The surface our binder covers has three parts: a loop rich in aromatic side chains, a helix with hydrophobic residues beside positively charged ones, and a stretch of beta sheet. It belongs to our target, a DUF6431 domain-containing protein from Bacillota.

Here is the target: MVIAYNFNISLEDYAARGINNAFPRINRCPHCRGMVNLLRHGFYWRNAIEGEKLYRIPVCRLRCPSCNKTVSLLPDFLIPYFQYTVSTILDRLRSSFIDRVIIGQRQLTAFYQKRYIKQLNQVEMFFRDYGFREPLPTGSKEKAIKLLEMILALGKATFVRRSTGHFIGNFMAN

And here is our starting design, a helical minibinder of 67 residues: AEGSIEEKIFRFINKLKRSKKNLSKKEFIKLAKKFLKSVIADFDDPDDLDEFNYDFLEELYELYKKL

In silico complex, binder last:
């Protein structure tokens, strides 16, 4: 299982710190829901891509001593299995929804749009909790564009960091 | 930069649909796991059982099925 964690740093800084990042202690297993301290189980290394720059990063692995299943601590600026950062995905959403230009594969962009549209209620709730009181468009596409403009105005890094608690897993995850 | 895992997955699904139009869910998931293990071989740990979420594999099957 992969769980999102807020390291409160950029991808660049996370990559530079490597295994010296401040990895948390986890005292609840997400598999069996037991109140146990998860044990360190090494690292694996993966690529992460922001814009056009590729980073090699460690992902901390933990093991539940009760159910013997593993847990990976993924930085919240990434989504499970994928290499593009949430910031990069947001830029592709802006390009497609606002600029009307498809960067890269059309099917990948459509996949990102579908995941984003599925999460619009949670995005709206984040902005309502953040203090935004504007009425939103009723059409699904118009609402998606407006909320995307609000994300970009807030700042992509700020949105990712502040919104972590508003999604099951993390933003843009399944 | 020639392609992330994201782009490789969609190329795989398109190629698979062209060659094998009517795979069952079980057959598709078997092939998708084999493919993902070959692409995610950039991870140095073959023991990572968290590497493939079953819900993610089902999501890929739905994309395959709808082509």
């Amino acid at each position: 299982m992969v769980i999102a964690y807020n390291f409160n740093i950029s991808l660049e800084d996370y990559a530079a710190r490597g295994i010296n990042n401040a990895f948390p202690r986890i005292n609840r297993c997400p598999h069996c829901r037991g109140m146990v301290n998860l044990l360190r189980h090494g690292f694996y290394w993966r690529n992460a891509i922001e814009g056009e720059k590729l980073y090699r990063i460690p992902v901390c692995r933990l093991r539940c001593p009760s159910c013997n299943k593993t847990v990976s601590l993924l930085p919240d600026f990434l989504i499970p299995y994928f290499q593009y950062t949430v910031s990069t995905i947001l830029d592709r959403l802006r390009s497609s929804f606002i600029d009307r230009v498809i960067i890269g594969q059309r099917q990948l962009t459509a996949f990102y749009q579908k995941r984003y549209i599925k999460q619009l209620n949670q995005v709206e709730m984040f902005f309502r909790d953040y203090g935004f009181r504007e009425p939103l468009p009723t059409g699904s596409k118009e609402k998606a564009i407006k909320l995307l403009e609000m994300i970009l105005a807030l700042g992509k890094a700020t949105f990712v960091r502040r919104s972590t608690g508003h999604f099951i897993g993390n933003f843009m995850a399944n | 930069a020639e392609g992330s895992i994201e782009e490789k997955i969609f190329r795989f699904i398109n190629k698979l649909k062209r060659s094998k139009k009517n795979l069952s869910k079980k057959e598709f998931i078997k092939l998708a796991k084999k493919f993902l293990k070959s692409v995610i071989a950039d991870f140095d740990d073959p023991d990572d059982l968290d590497e493939f979420n079953y819900d993610f594999l089902e999501e890929l099957y739905e994309l395959y099925k709808k082509l």

All the complexes we discuss are computed, so the binding outcomes drawn from them are predictions, not measurements. Each mutant is made from the running best, which at first is the starting design.

## Mutant 1: positions 10 and 52

We swap phenylalanine 10 to tyrosine and phenylalanine 52 to threonine. In the binder's first helix, Phe10 rests against the target's Gln107, Leu108 and Phe111. In its third helix, Phe52 just grazes the target's Tyr81.

Taken as a pair, these swaps may well leave the binder holding far less tightly than the running best, the model predicts. It finds no reliable placement, so we have no new contacts to read. A hydroxyl could be costly among hydrophobic neighbours, but either swap might be responsible. We keep neither.

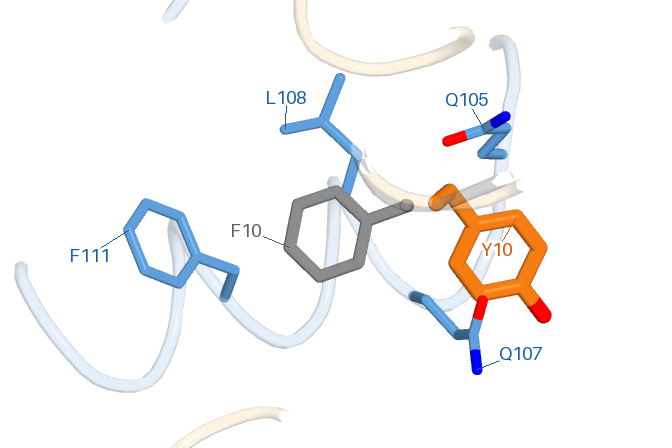
Phenylalanine 10 to tyrosine is laid onto the earlier pose, with the old side chain gray, the new one orange, and the target's Gln105, Gln107, Leu108 and Phe111 blue. These views use one predicted model apiece and draw its polar contacts as dashes; the text follows the consensus of the predictions, so the two can differ.

## Mutant 2: position 53

Now we swap asparagine 53 to alanine. This third-helix residue makes a backbone hydrogen bond to the target's Tyr81.

According to the structural model, the swap leaves binding essentially unaffected. The alanine has no lasting partner, and the binder shifts, giving up some packing on the target's Tyr81 and Phe111 while its own Ile40 and Asp42 reach the target's Tyr81 and Tyr44. Gains and losses may cancel, and the asparagine stays.

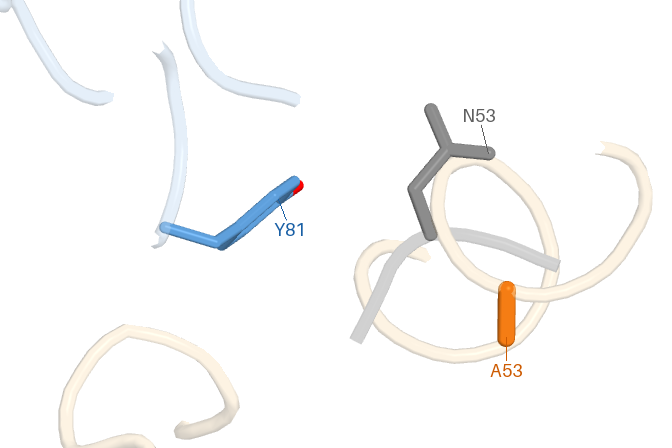
Asparagine 53 to alanine appears beside the target's Tyr81.

## Mutant 3: position 44

In a binder loop, we swap aspartate 44 to isoleucine. The aspartate only brushes the target's Trp45 and Arg56.

Per the model, this probably does not alter affinity. The isoleucine settles against the target's Tyr81, and the binder's Asp48 hydrogen-bonds to the backbone of the target's Met1. These contacts don't explain why nothing is gained, and we leave the swap behind.

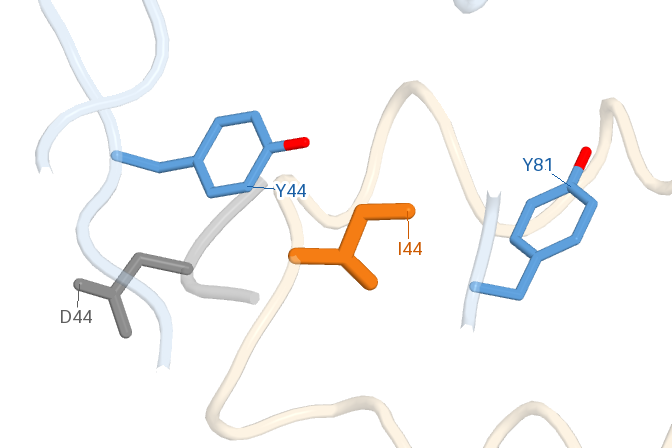
Aspartate 44 to isoleucine is shown with the target's Tyr44 and Tyr81, the old binder laid onto the new pose.

## Mutant 4: positions 6 and 59

We swap glutamate 6 to aspartate and glutamate 59 to aspartate. The binder's Glu6, in the first helix, lies against the target's Phe82, Gln83, Tyr84 and Leu108, and hydrogen-bonds to the backbone of Gln83 and Tyr84. Its Glu59, in the third helix, touches the target's Phe111, forms a salt bridge with Arg115 and hydrogen-bonds to Asn174.

Predicted binding moves sharply downward from the running best, and no dependable pose emerges. Aspartate keeps the charge but is one carbon shorter, so reach probably matters at one or both sites. Both glutamates stay.

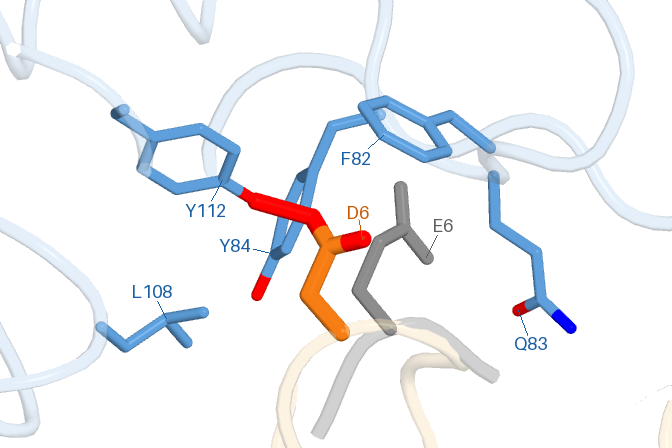
Glutamate 6 to aspartate is drawn with the target's Phe82, Gln83, Tyr84, Leu108 and Tyr112.

## Mutant 5: position 45

Next comes aspartate 45 to glutamate. From its loop, the aspartate leans on the target's Tyr44 and forms a salt bridge with Arg61.

The binder bearing this swap is predicted to perform like the running best. The longer side chain holds no steady contact, which suggests the original ones contribute little. We keep the aspartate.

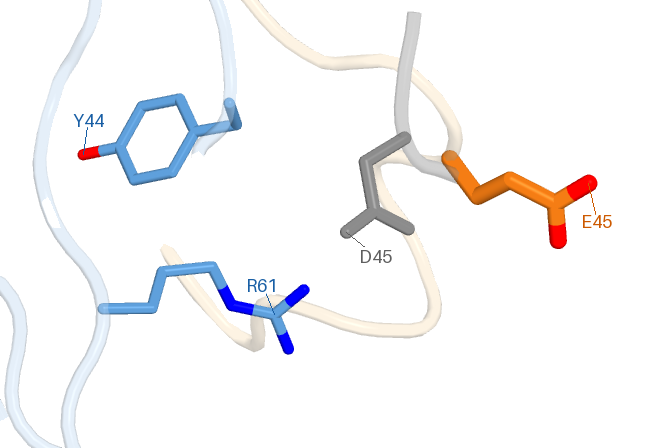
Aspartate 45 to glutamate appears with the target's Tyr44 and Arg61.

## Mutant 6: positions 50 and 51

In the third helix, we swap aspartate 50 to asparagine and glutamate 51 to serine. The first has no regular partner on the target, and the second skims the target's Tyr81.

With both swaps present, the binder's grip is expected to hold. The new residues engage no more than the old, so these charges seem dispensable. Neither swap goes forward.

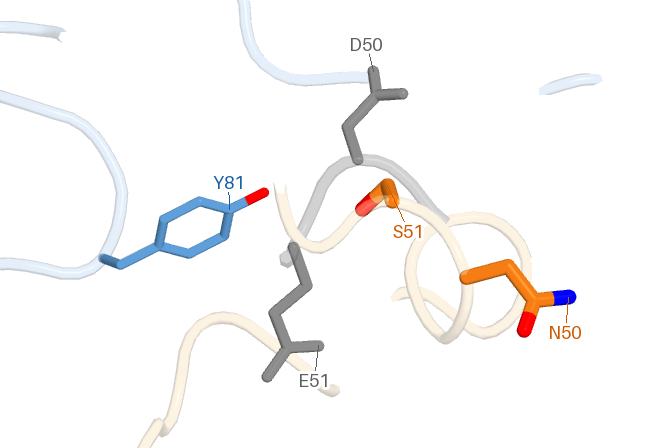
Aspartate 50 to asparagine and glutamate 51 to serine are shown with the target's Tyr81, the old binder laid onto the new pose.

## Mutant 7: position 7

Back in the first helix, we swap glutamate 7 to methionine. The glutamate nestles among the target's Tyr84, Gln105 and Leu108, with a hydrogen bond to Tyr84, a backbone hydrogen bond to Gln105 and a salt bridge to Arg92.

Taken alone, this mutant is predicted to bind far less tightly than the running best. The model cannot place it with confidence. Methionine offers similar length without the carboxylate, so we infer that this site needs polar bonding as well as packing. The glutamate remains.

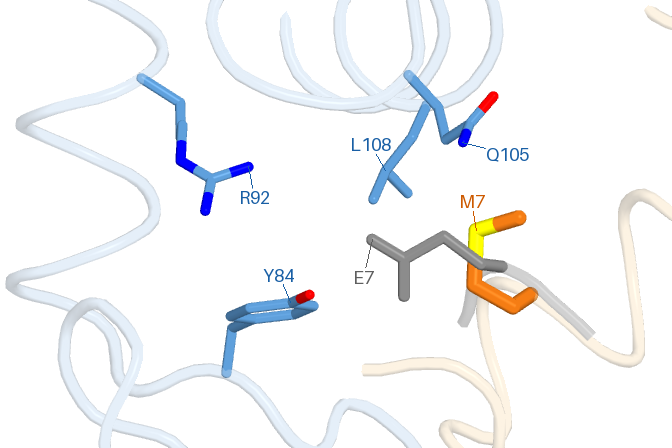
Glutamate 7 to methionine is drawn with the target's Tyr84, Arg92, Gln105 and Leu108.

## Mutant 8: position 43

In the second helix, we swap phenylalanine 43 to methionine. The ring lies against the target's Arg46.

According to the structural model, binding stays about the same. Methionine touches the target's Tyr44 as well as Arg46, so a flexible hydrophobic chain can apparently replace the ring. Notice that the binder's Glu7 loses its salt bridge to the target's Arg92, hinting that this bridge alone doesn't explain the previous mutant. The running best stands.

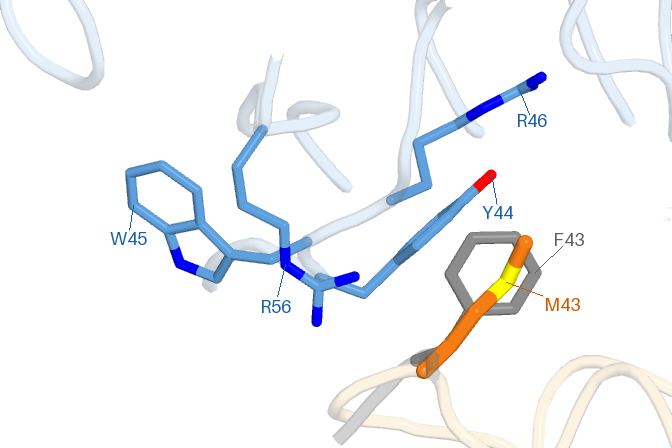
Phenylalanine 43 to methionine appears with the target's Tyr44, Trp45, Arg46 and Arg56.

## Mutant 9: position 11

We swap arginine 11 to threonine in the first helix, where the arginine hardly reaches the target's Gln105.

Per the model, affinity probably does not change. Threonine does hydrogen-bond to Gln105, but that may merely replace a bond to water. We keep the arginine.

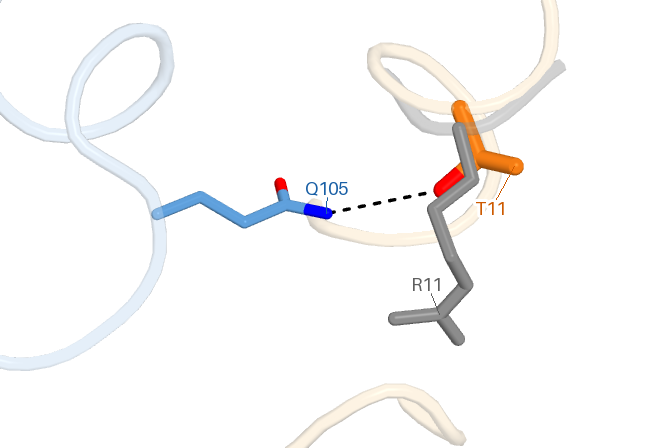
Arginine 11 to threonine is shown beside the target's Gln105.

## Mutant 10: positions 53 and 56

Here we swap asparagine 53 to arginine and phenylalanine 56 to methionine, both in the third helix. The asparagine has its backbone hydrogen bond to the target's Tyr81, and the phenylalanine meets the target's Tyr81 and Phe82.

Relative to the running best, modelled binding moves downward. Arginine finds no stable partner and methionine retains only Phe82, though the binder's Glu51 gains a hydrogen bond to the backbone of the target's Met1. Since alanine is tolerated at 53, we might suspect the lost ring, but arginine could carry its own cost. We drop both.

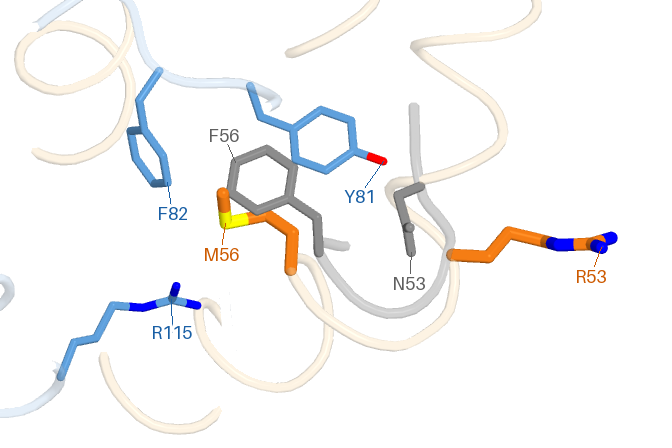
Phenylalanine 56 to methionine and asparagine 53 to arginine are drawn with the target's Tyr81, Phe82 and Arg115.

## Mutant 11: positions 5 and 44

We swap isoleucine 5 to leucine and aspartate 44 to threonine. The first-helix isoleucine presses on the target's Gln83 and makes a backbone hydrogen bond to it. The aspartate lightly touches the target's Trp45 and Arg56.

The binder bearing this pair is predicted to underperform the running best. Leucine keeps the hydrogen bond but not the packing, and threonine only grazes the target's Tyr44. The binder's Glu6 also stops packing against the target's Tyr84. A looser fit along that loop may outweigh new contacts elsewhere, though we can't assign it to either swap. Neither is kept.

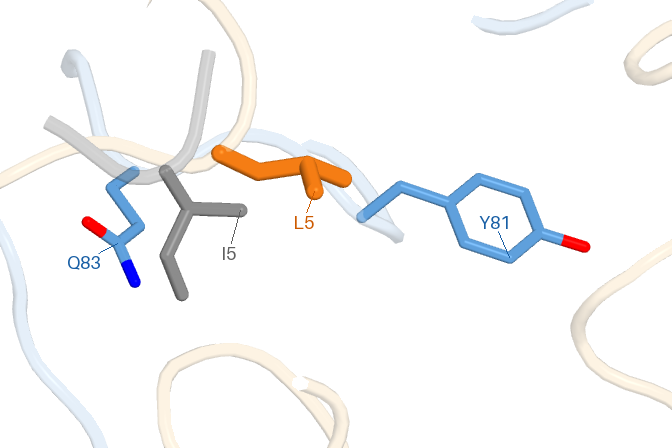
Isoleucine 5 to leucine appears with the target's Tyr81 and Gln83.

## Mutant 12: position 4

Just ahead of the first helix, we swap serine 4 to alanine. The serine sits against the target's Tyr84.

Provided alanine is present, the binder's hold is expected to tighten. It touches the same tyrosine, and the binder's Phe43 gains contact with the target's Tyr81. A methyl group plausibly suits the ring of Tyr84 better than a hydroxyl that prefers water. This becomes the running best.

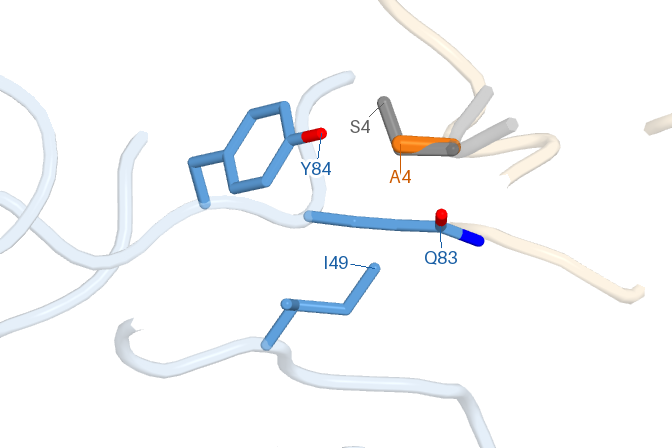
Serine 4 to alanine is shown with the target's Ile49, Gln83 and Tyr84.

## Mutant 13: positions 14 and 63

We swap asparagine 14 to glutamate and leucine 63 to phenylalanine. The asparagine, in the first helix, hydrogen-bonds to the target's Gln107. The leucine, in the third, contacts the target's Phe111.

Taken together, the model says, these swaps may well give tighter binding than the running best. Glutamate lies along the target's Gln107 and hydrogen-bonds to Gln105, while phenylalanine spreads across Gln107, Ala110 and Phe111. Fuller coverage of that helix, the new hydrogen bond, or both could be the reason. We carry both forward, alongside the binder's Ala4.

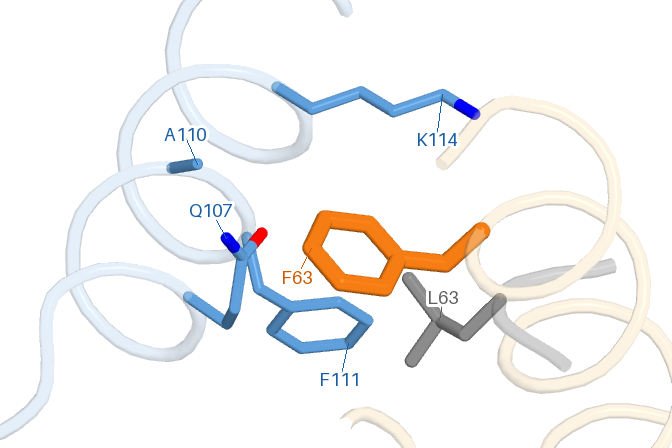
Leucine 63 to phenylalanine is drawn with the target's Gln107, Ala110, Phe111 and Lys114.

## Mutant 14: positions 5 and 66

We pair isoleucine 5 to leucine with lysine 66 to glutamate. The isoleucine has its packing and backbone hydrogen bond with the target's Gln83, while the third-helix lysine sits near another positive charge, the target's Lys114.

According to the structural model, the pair leaves binding about where it is. This time leucine keeps both contacts, and glutamate forms a salt bridge with Lys114. That bridge may be worth little in water, or it may offset a cost from leucine. We adopt neither.

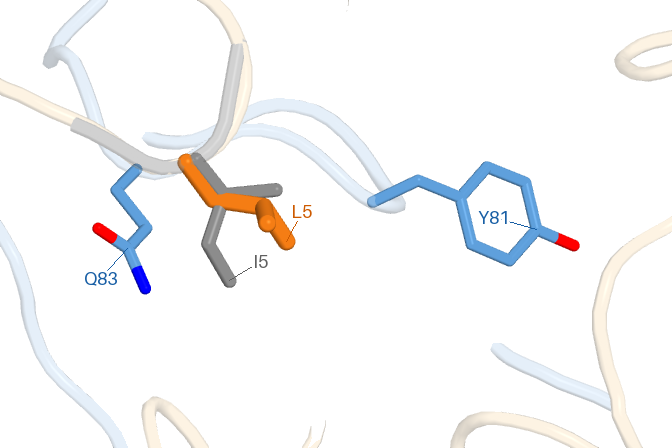
Isoleucine 5 to leucine is shown beside the target's Tyr81 and Gln83.

## Mutant 15: positions 10 and 67

We swap phenylalanine 10 to tyrosine and leucine 67 to tyrosine. The phenylalanine now contacts the target's Phe82, Gln107, Leu108 and Phe111. The leucine, at the binder's tail, touches the same Gln107.

Per the model, this probably lowers affinity a great deal. The binder's Tyr10 makes a backbone hydrogen bond to the target's Gln105 but loses Phe82, while the tail tyrosine stays on Gln107. The binder's Glu14, Asp45 and Glu59 also lose contacts. Both mutants with Tyr10 fare badly, which points to a poorly accommodated hydroxyl, although neither isolates it. We discard the pair.

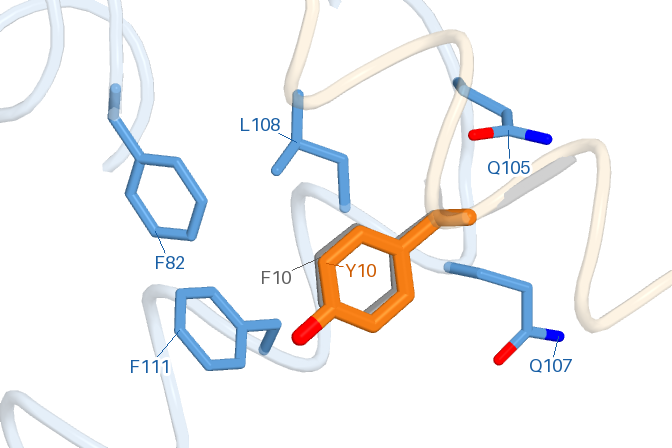
Phenylalanine 10 to tyrosine appears with the target's Phe82, Gln105, Gln107, Leu108 and Phe111.

## Mutant 16: positions 45 and 52

We swap aspartate 45 to glutamate and phenylalanine 52 to aspartate. The binder's Asp45 engages the target's Tyr44 and Arg61, and its Phe52 now rests on the target's Tyr81.

Modelled binding moves neither clearly up nor down. The glutamate keeps Tyr44 but loses the salt bridge. The new aspartate touches the target's Met1, hydrogen-bonds to its backbone, and makes a backbone hydrogen bond to Tyr81, perhaps compensating for the missing ring. The running best is unchanged.

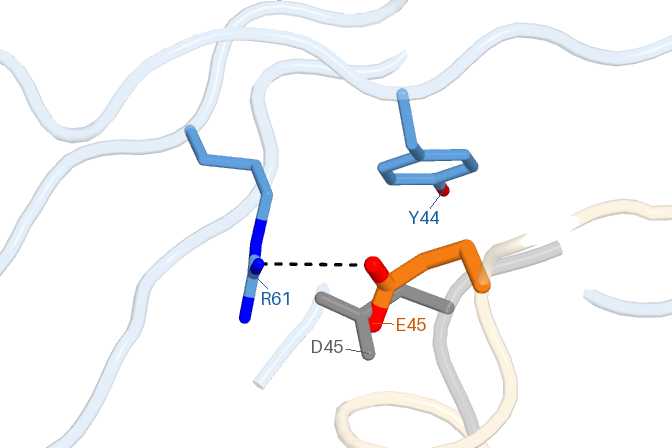
Aspartate 45 to glutamate is drawn beside the target's Tyr44 and Arg61.

## What this target wants

Our best design carries serine 4 to alanine, asparagine 14 to glutamate and leucine 63 to phenylalanine. It is predicted to bind far better than the start, with a confidently modelled interface.

Here is its sequence: AEGAIEEKIFRFIEKLKRSKKNLSKKEFIKLAKKFLKSVIADFDDPDDLDEFNYDFLEELYEFYKKL

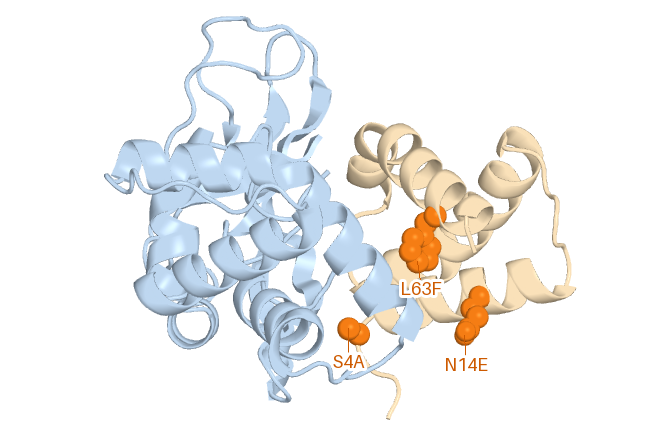
The whole final complex shows the target in pale blue and the binder in pale orange, with side chains that differ from the start as orange spheres.

The predictions favor an interface carried by the binder's first and third helices. At the start of the first, they favor alanine at 4 against the target's Tyr84, then isoleucine at 5 and glutamates at 6 and 7 that hydrogen-bond to the target's aromatic loop. At 10, they favor a plain phenyl ring against the target's Phe82, Leu108 and Phe111.

Along the third helix, they favor keeping phenylalanine at 56 and a glutamate at 59 that reaches the target's Arg115, and they favor phenylalanine at 63 together with glutamate at 14. Remember that, apart from positions 4 and 7, these preferences rest on paired swaps.

The single swaps at binder positions 11, 43, 44, 45 and 53 change little, even when they add a contact. What the predictions warn against most is adding a hydroxyl at 10, replacing the carboxylate at 7 with a hydrophobic chain, and shortening the acids at 6 and 59 together.